# Swapping side chains on a nanobody against a DUF2249 protein

The target was a DUF2249 domain-containing protein from Carboxydocella.

Target sequence: MSDWQVDLRNLHGQKKVERVKEVVSQVGPVDTLNIVFDRVDPVFTDEVVDILEENGFAWQPKGSEEGYYIQARRLH

Starting nanobody, numbered sequentially and not by an antibody scheme: QVQLQESGGGLVQAGGSLRLSCAASGNLTNILLTGWYRQAPGKEREFVAGIFGTGFTVYADSVKGRFTISRDNAKNTVYLQMNSLKPEDTAVYYCAVFKRNLGRDRKLLDYWGQGTQVTVSS

A model of the two together, with the target as the first chain:
Amino acid sequence: MSDWQVDLRNLHGQKKVERVKEVVSQVGPVDTLNIVFDRVDPVFTDEVVDILEENGFAWQPKGSEEGYYIQARRLH
Amino acid sequence: QVQLQESGGGLVQAGGSLRLSCAASGNLTNILLTGWYRQAPGKEREFVAGIFGTGFTVYADSVKGRFTISRDNAKNTVYLQMNSLKPEDTAVYYCAVFKRNLGRDRKLLDYWGQGTQVTVSS
Repeated sequence: MSDWQVDLRNLHGQKKVERVKEVVSQVGPVDTLNIVFDRVDPVFTDEVVDILEENGFAWQPKGSEEGYYIQARRLH
Repeated sequence: QVQLQESGGGLVQAGGSLRLSCAASGNLTNILLTGWYRQAPGKEREFVAGIFGTGFTVYADSVKGRFTISRDNAKNTVYLQMNSLKPEDTAVYYCAVFKRNLGRDRKLLDYWGQGTQVTVSS
């Protein structure tokens, strides 16, 4: 069981989406994936959520002192 | 297919409080986020606060600790409680709903209210 973190705050443009796609392929069935955003962006949030759902993840928005993030786990 | 009606704006002195309301009607399924945005003259519209379909709330850094977003599911209404208002909070405030279209053409649909003016005098 591992906790994965994808920090999108230091990436730009297409690299954000590519990074999310790369990491979701590596996350195991008992692992947790946390995706950290630089700001609330509904269009980009929807793009990330679409990737997560296409890859069999359930997801939930969360917050911390570090800001807004999405926590995801595989459904199977 | 979603209608939004804002209310509660007005003129208030710095340090004061206002509560904005956003009543929603229509097809309220698959909501990703309901949010408040604001636009001051000559500036771009900016995010203020949002509440996800799950109930999780998020805030812009400029309003954290002063503004609170909440939801009354029985009334399909989202509120923005604005405390410790500053002149820089002066703007037209818009309610927005972002719906996920989960059909064959997946996309995000956005719906906006008419806006309500908030003016904070010094």

All structures and binding outcomes here were predicted by computer, and none was measured.

## CDR3 and the target's acidic helix

The first round made the swap L108Y in CDR3, where the binder's Leu108 lay against target Pro42, Val43 and Asp46. The variant came out ahead in the prediction and became the template, the best design so far and the base for further swaps. Tyr108 held no steady contact, but the backbone of binder Asn101 gained a hydrogen bond to target Asp46. Removing leucine may have let the loop settle better around that acid.

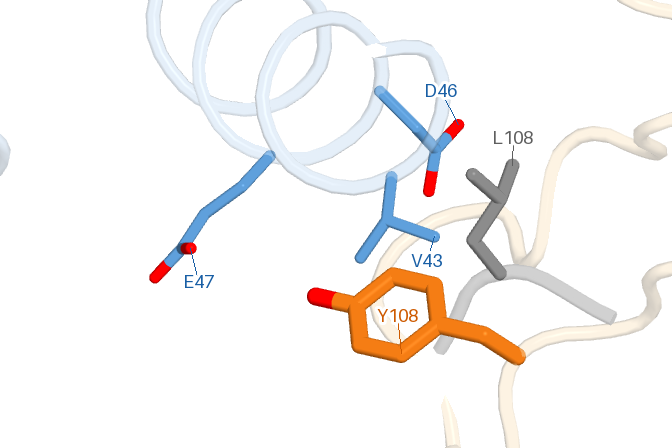
L108Y near target Val43, Asp46 and Glu47, with the old binder overlaid on the new pose (old side chain gray, new one orange, target residues blue). These views use one predicted model apiece and draw its polar contacts as dashes; the description keeps to bonds found in a majority of the models.

Next came R100N+Y108K. Binder Arg100 formed salt bridges with target Asp46, Asp50 and Glu53 and touched Val49, while Tyr108 had no regular partner. Predicted binding was far weaker, and the complex could not be modelled reliably. Asparagine lacks arginine's charge and reach, which made it the likelier cause, although this round did not separate the swaps.

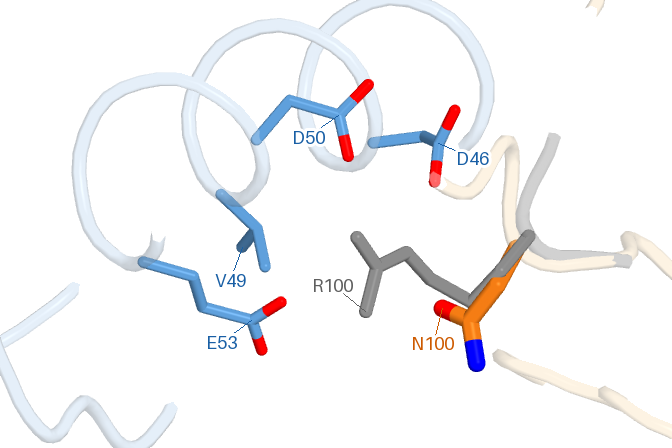
R100N overlaid on the earlier pose, with target Asp46, Val49, Asp50 and Glu53.

## CDR1 and CDR2 around the target's prolines

In CDR2, F56H replaced a phenylalanine that rested on target Pro61 and Lys62. It ranked worse than the template. Histidine kept both contacts and added a hydrogen bond to the backbone of target Gly63, so the contacts did not explain the loss. An extra hydrogen bond was no guarantee of a better prediction.

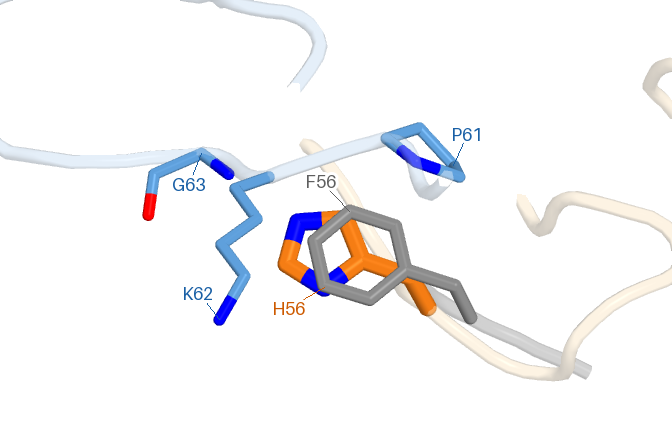
F56H beside target Pro61, Lys62 and Gly63.

L33E put an acid in CDR1, where Leu33 had leaned on target Pro42. The predicted loss was large, and no trustworthy pose emerged. A carboxylate is costly to strip of water, and a nonpolar proline ring on an already acidic surface probably offered little in return.

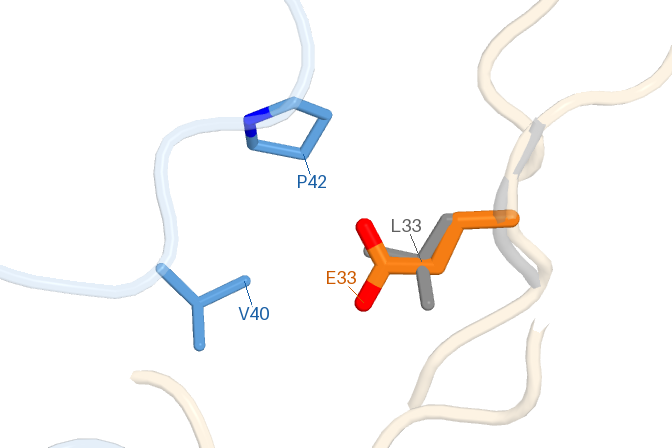
L33E overlaid on the earlier pose, near target Val40 and Pro42.

L33I+F56L changed both the leucine on target Pro42 and the phenylalanine on target Pro61 and Lys62. The pair came out far behind in the prediction. Yet Ile33 still met Pro42, and Leu56 kept the old partners and added target Gly63. The contacts gave no clear reason, and neither swap could be blamed alone.

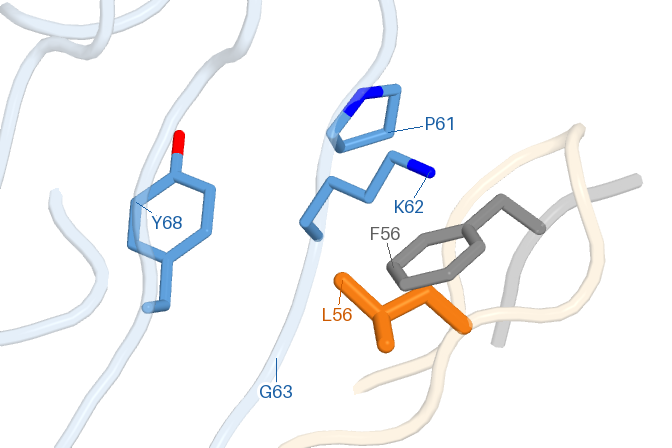
F56L with target Pro61, Lys62, Gly63 and Tyr68.

The following round combined L32W+Y108H. In CDR1, Leu32 nestled among target Pro42, Thr45, Asp46 and Trp59, whereas binder Tyr108 lacked a lasting contact. This design ranked far worse, and its placement on the target was uncertain. Tryptophan may have been too bulky for the leucine's niche, though an effect of the histidine could not be excluded.

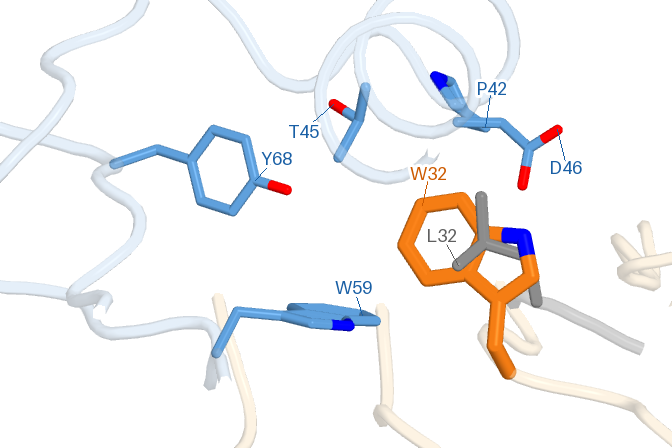
L32W among target Pro42, Thr45, Asp46, Trp59 and Tyr68.

F56N exchanged the ring lying on target Pro61 and Lys62 for a small amide. Predicted binding was stronger, and Asn56 joined Tyr108 in the template. Asparagine still touched Pro61 and now hydrogen-bonded to its backbone. Since histidine's bond to Gly63 had brought no benefit, the gain probably depended on exactly where the polar group landed.

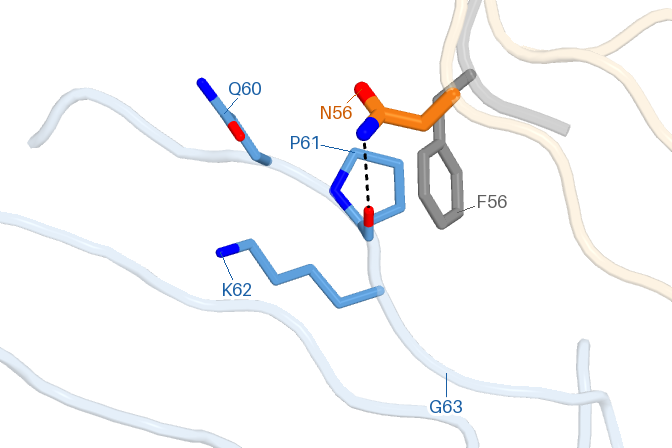
F56N next to target Gln60, Pro61, Lys62 and Gly63.

## The edge of CDR3

Y108K was then tried alone, replacing a binder tyrosine that had no steady hold on the target. The prediction was about level, and the template kept its tyrosine. Lysine found no partner either, and backbone hydrogen bonds from binder Asp61 to target Glu66 and from binder Gly103 to target Asp50 disappeared. This tolerance suggested that R100N had driven the earlier paired loss.

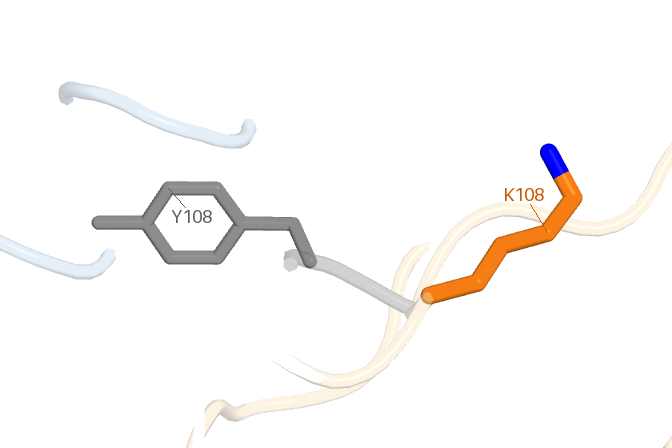
Y108K with the old binder overlaid on the new pose and no target residue close enough to draw.

## The nonpolar patches under CDR1 and CDR2

L32H placed a polar ring where the binder's leucine met target Pro42, Thr45, Asp46 and Trp59. It fell far behind in the prediction, leaving no dependable model of the complex. This single swap showed that position 32 was sensitive in itself, presumably because the niche suited a compact aliphatic side chain.

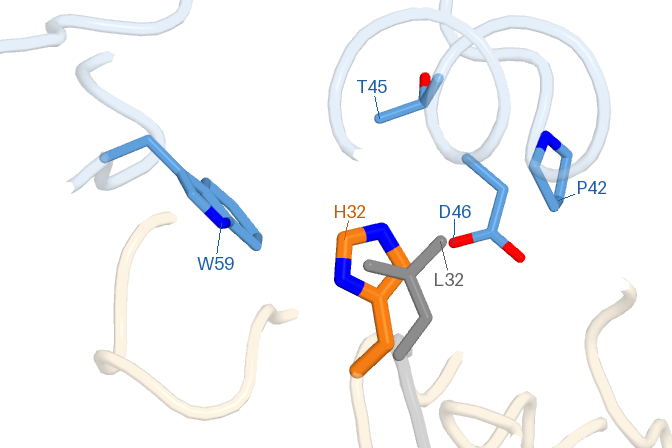
L32H with target Pro42, Thr45, Asp46 and Trp59.

At the neighbouring position, L33M lengthened the side chain that touched target Pro42. Predicted binding was essentially unchanged, so Leu33 stayed. Methionine made the same contact, and its flexible nonpolar chain could apparently fill the space much as leucine did.

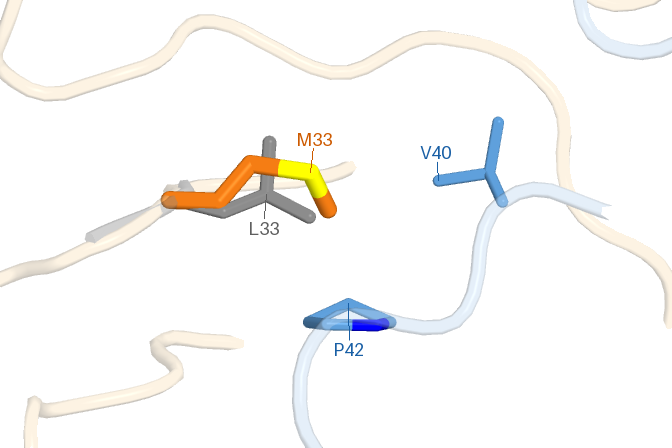
L33M near target Val40 and Pro42.

V58N altered a CDR2 valine that sat against target Val40 and Ser64. The result was a large predicted loss, with no convincing pose. The amide likely spoiled a nonpolar contact between the valines, even though the same residue type had suited binder position 56.

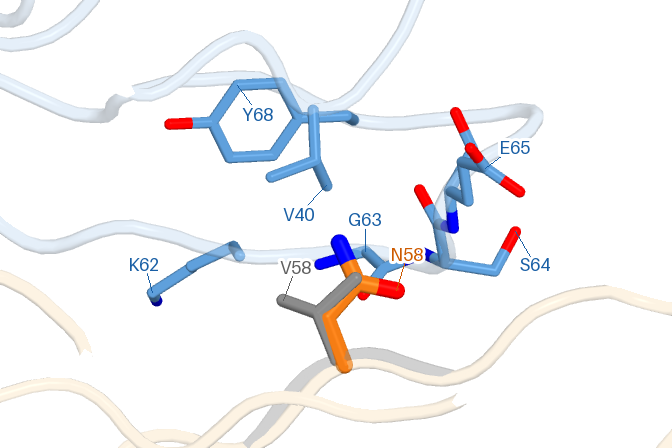
V58N overlaid on the earlier pose, with target residues including Val40, Ser64 and Tyr68.

With L33W, a broad aromatic ring replaced the leucine on target Pro42. The variant ranked worse. Tryptophan reached target Val40 as well as Pro42, and some contacts formed elsewhere, but binder Leu32 lost target Thr45 and Trp59, and binder Phe52 lost target Tyr68. The added bulk seemed to shift its neighbours out of place.

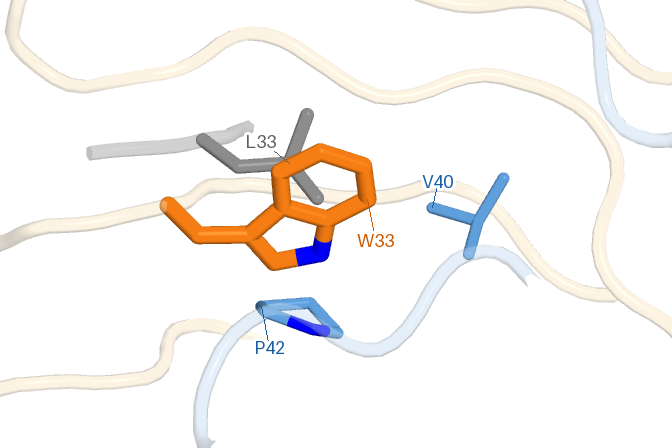
L33W beside target Val40 and Pro42.

F52R introduced a positive charge in CDR2, where Phe52 had pressed on target Pro61 and Tyr68. Predicted binding was much weaker, and the binder could not be placed with confidence. Despite the target's many acids, this patch presented rings, which probably needed a nonpolar face against them.

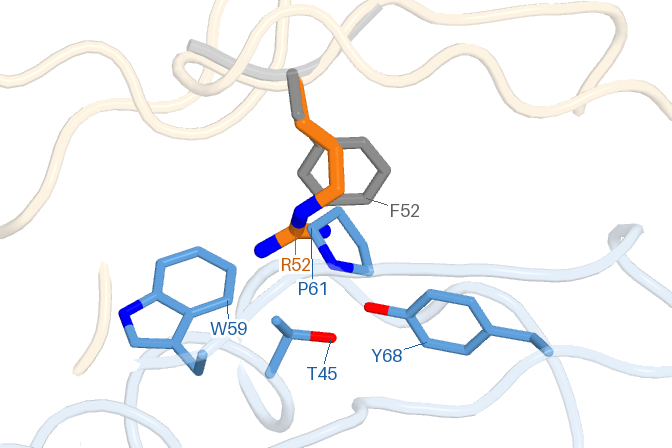
F52R overlaid on the earlier pose, among target Thr45, Trp59, Pro61 and Tyr68.

## Polar contacts of CDR2 and CDR3

Y59H+R100H involved both loops. Binder Tyr59 shared a backbone-to-backbone hydrogen bond with target Glu65, while Arg100 paired with target Asp46, Asp50 and Glu53 and lay on Val49. The design ranked far worse and gave no reliable pose. Backbone bonds need no particular side chain, so replacing arginine with a shorter, mostly neutral histidine was the more plausible cause, though it was not tested alone.

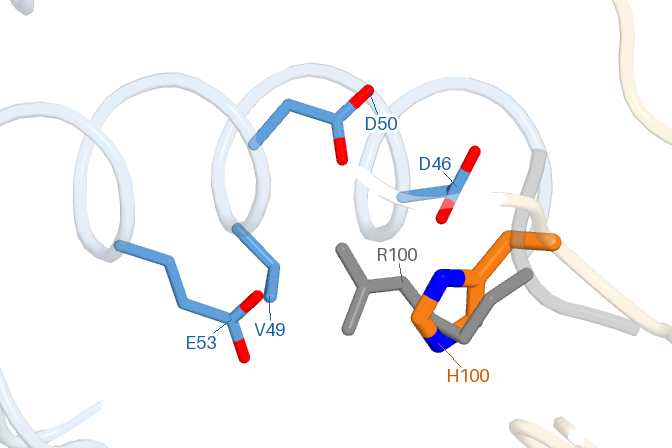
R100H overlaid on the earlier pose, with target Asp46, Val49, Asp50 and Glu53.

In T54Q+L102Y, the old CDR2 threonine only grazed target Pro61, and the old CDR3 leucine just brushed target Asp46 and Asp50. The pair brought a predicted gain, and both entered the template. Gln54 lay against target Trp59 and hydrogen-bonded to its backbone, while Tyr102 remained at the fringe of Asp46, Asp50 and Glu53. Glutamine's longer reach offered a possible explanation, but the credit belonged to the pair.

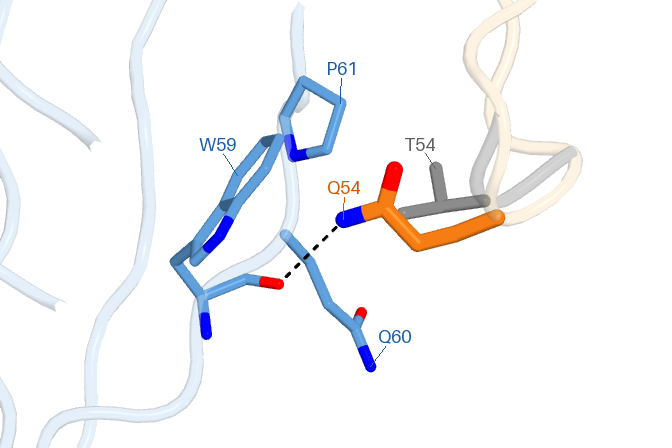
T54Q alongside target Trp59, Gln60 and Pro61.

D110E lengthened a CDR3 acid that made no consistent contact with the target. It came out behind in the prediction. Glu110 also stayed clear of the target, but binder Gly103 lost its backbone bond to target Asp50, while binder Tyr102 gained a hydrogen bond to target Glu53. The swap may have acted indirectly, through the shape of the loop.

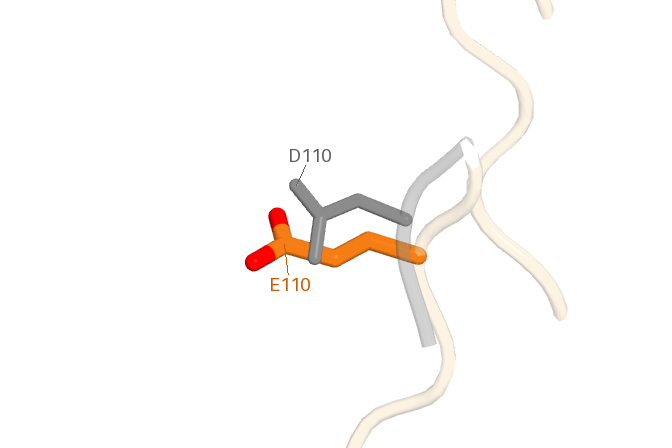
D110E, with no target residue near enough to be shown.

N56Q added a methylene to the asparagine that touched target Pro61 and bonded to its backbone. Predicted binding weakened. Gln56 still touched the proline but lacked the hydrogen bond, and binder Gln54 lost its own bond to target Trp59. The amide apparently had to sit at asparagine's shorter distance.

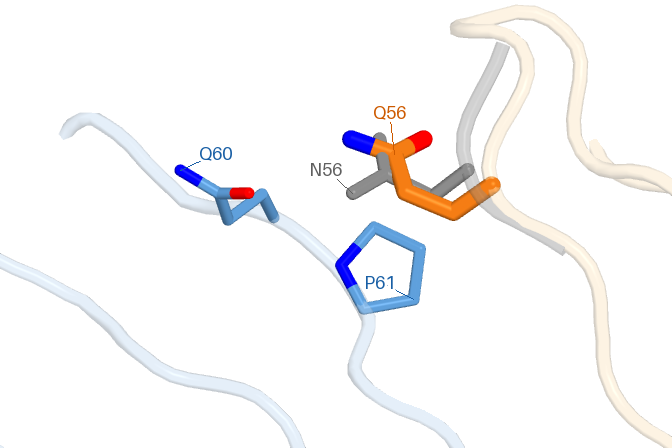
N56Q beside target Gln60 and Pro61.

## CDR3 beside target Val43

Y108L restored the original leucine in a template whose Tyr108 now touched target Val43. The reversal ranked worse, in agreement with the first round. Leucine again met target Pro42, Val43 and Asp46, but binder Leu32, Phe47 and Val58 lost contact with target Pro42, Glu65 and Ser64, respectively. Its closer local fit may have come at the expense of the wider interface.

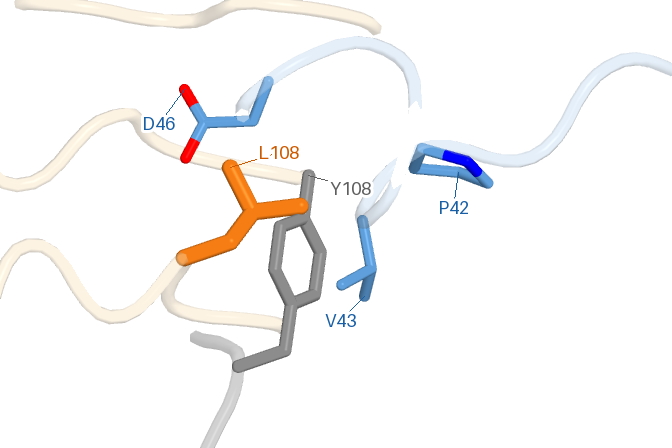
Y108L with target Pro42, Val43 and Asp46.

Y108F removed only the hydroxyl from the tyrosine beside target Val43. The ranking hardly moved, and the template was retained. Phe108 made no persistent contact. With both phenylalanine and lysine matching tyrosine, the benefit at this position seemed to lie mainly in removing leucine.

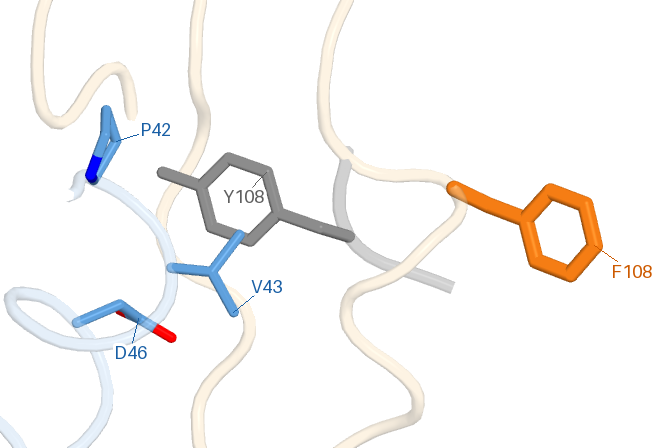
Y108F near target Pro42, Val43 and Asp46.

## The whole interface

The best design carried T54Q+N56 in CDR2 and tyrosines at 102 and 108 in CDR3, or in full T54Q+F56N+L102Y+L108Y. It ranked far better than the starting nanobody, and its interface was predicted with confidence.

Final sequence: QVQLQESGGGLVQAGGSLRLSCAASGNLTNILLTGWYRQAPGKEREFVAGIFGQGNTVYADSVKGRFTISRDNAKNTVYLQMNSLKPEDTAVYYCAVFKRNYGRDRKYLDYWGQGTQVTVSS

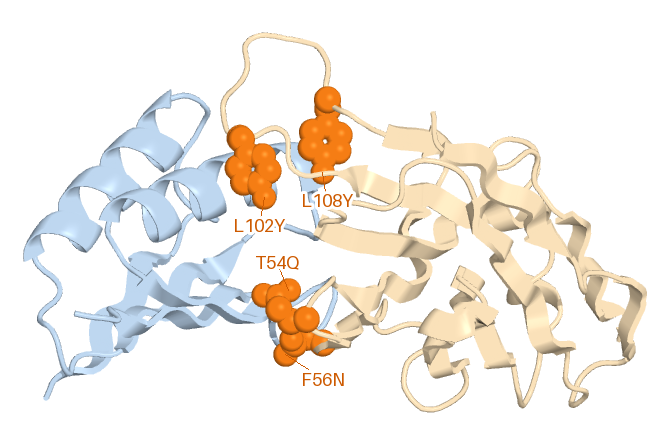
The final complex, with the target pale blue, the binder pale orange and the side chains that differ from the start as orange spheres.

The predictions favored a binder with well-fitted nonpolar side chains: Leu32 between target Pro42 and Trp59, leucine or methionine at 33 on target Pro42, Phe52 against target Pro61 and Tyr68, and Val58 on target Val40. They also favored a short amide at 56 bonding to the backbone of target Pro61, and Gln54 together with Tyr102. Arg100 appeared important opposite the acidic helix, although it was only ever changed in paired swaps. Binder position 108 accepted tyrosine, phenylalanine or lysine.

The changes expected to hurt were charge or polarity at the nonpolar contacts, tryptophan at 33, lengthening Asn56 or Asp110, and leucine at 108. Extra contacts at one position were a poor guide when the rest of the interface lost its fit.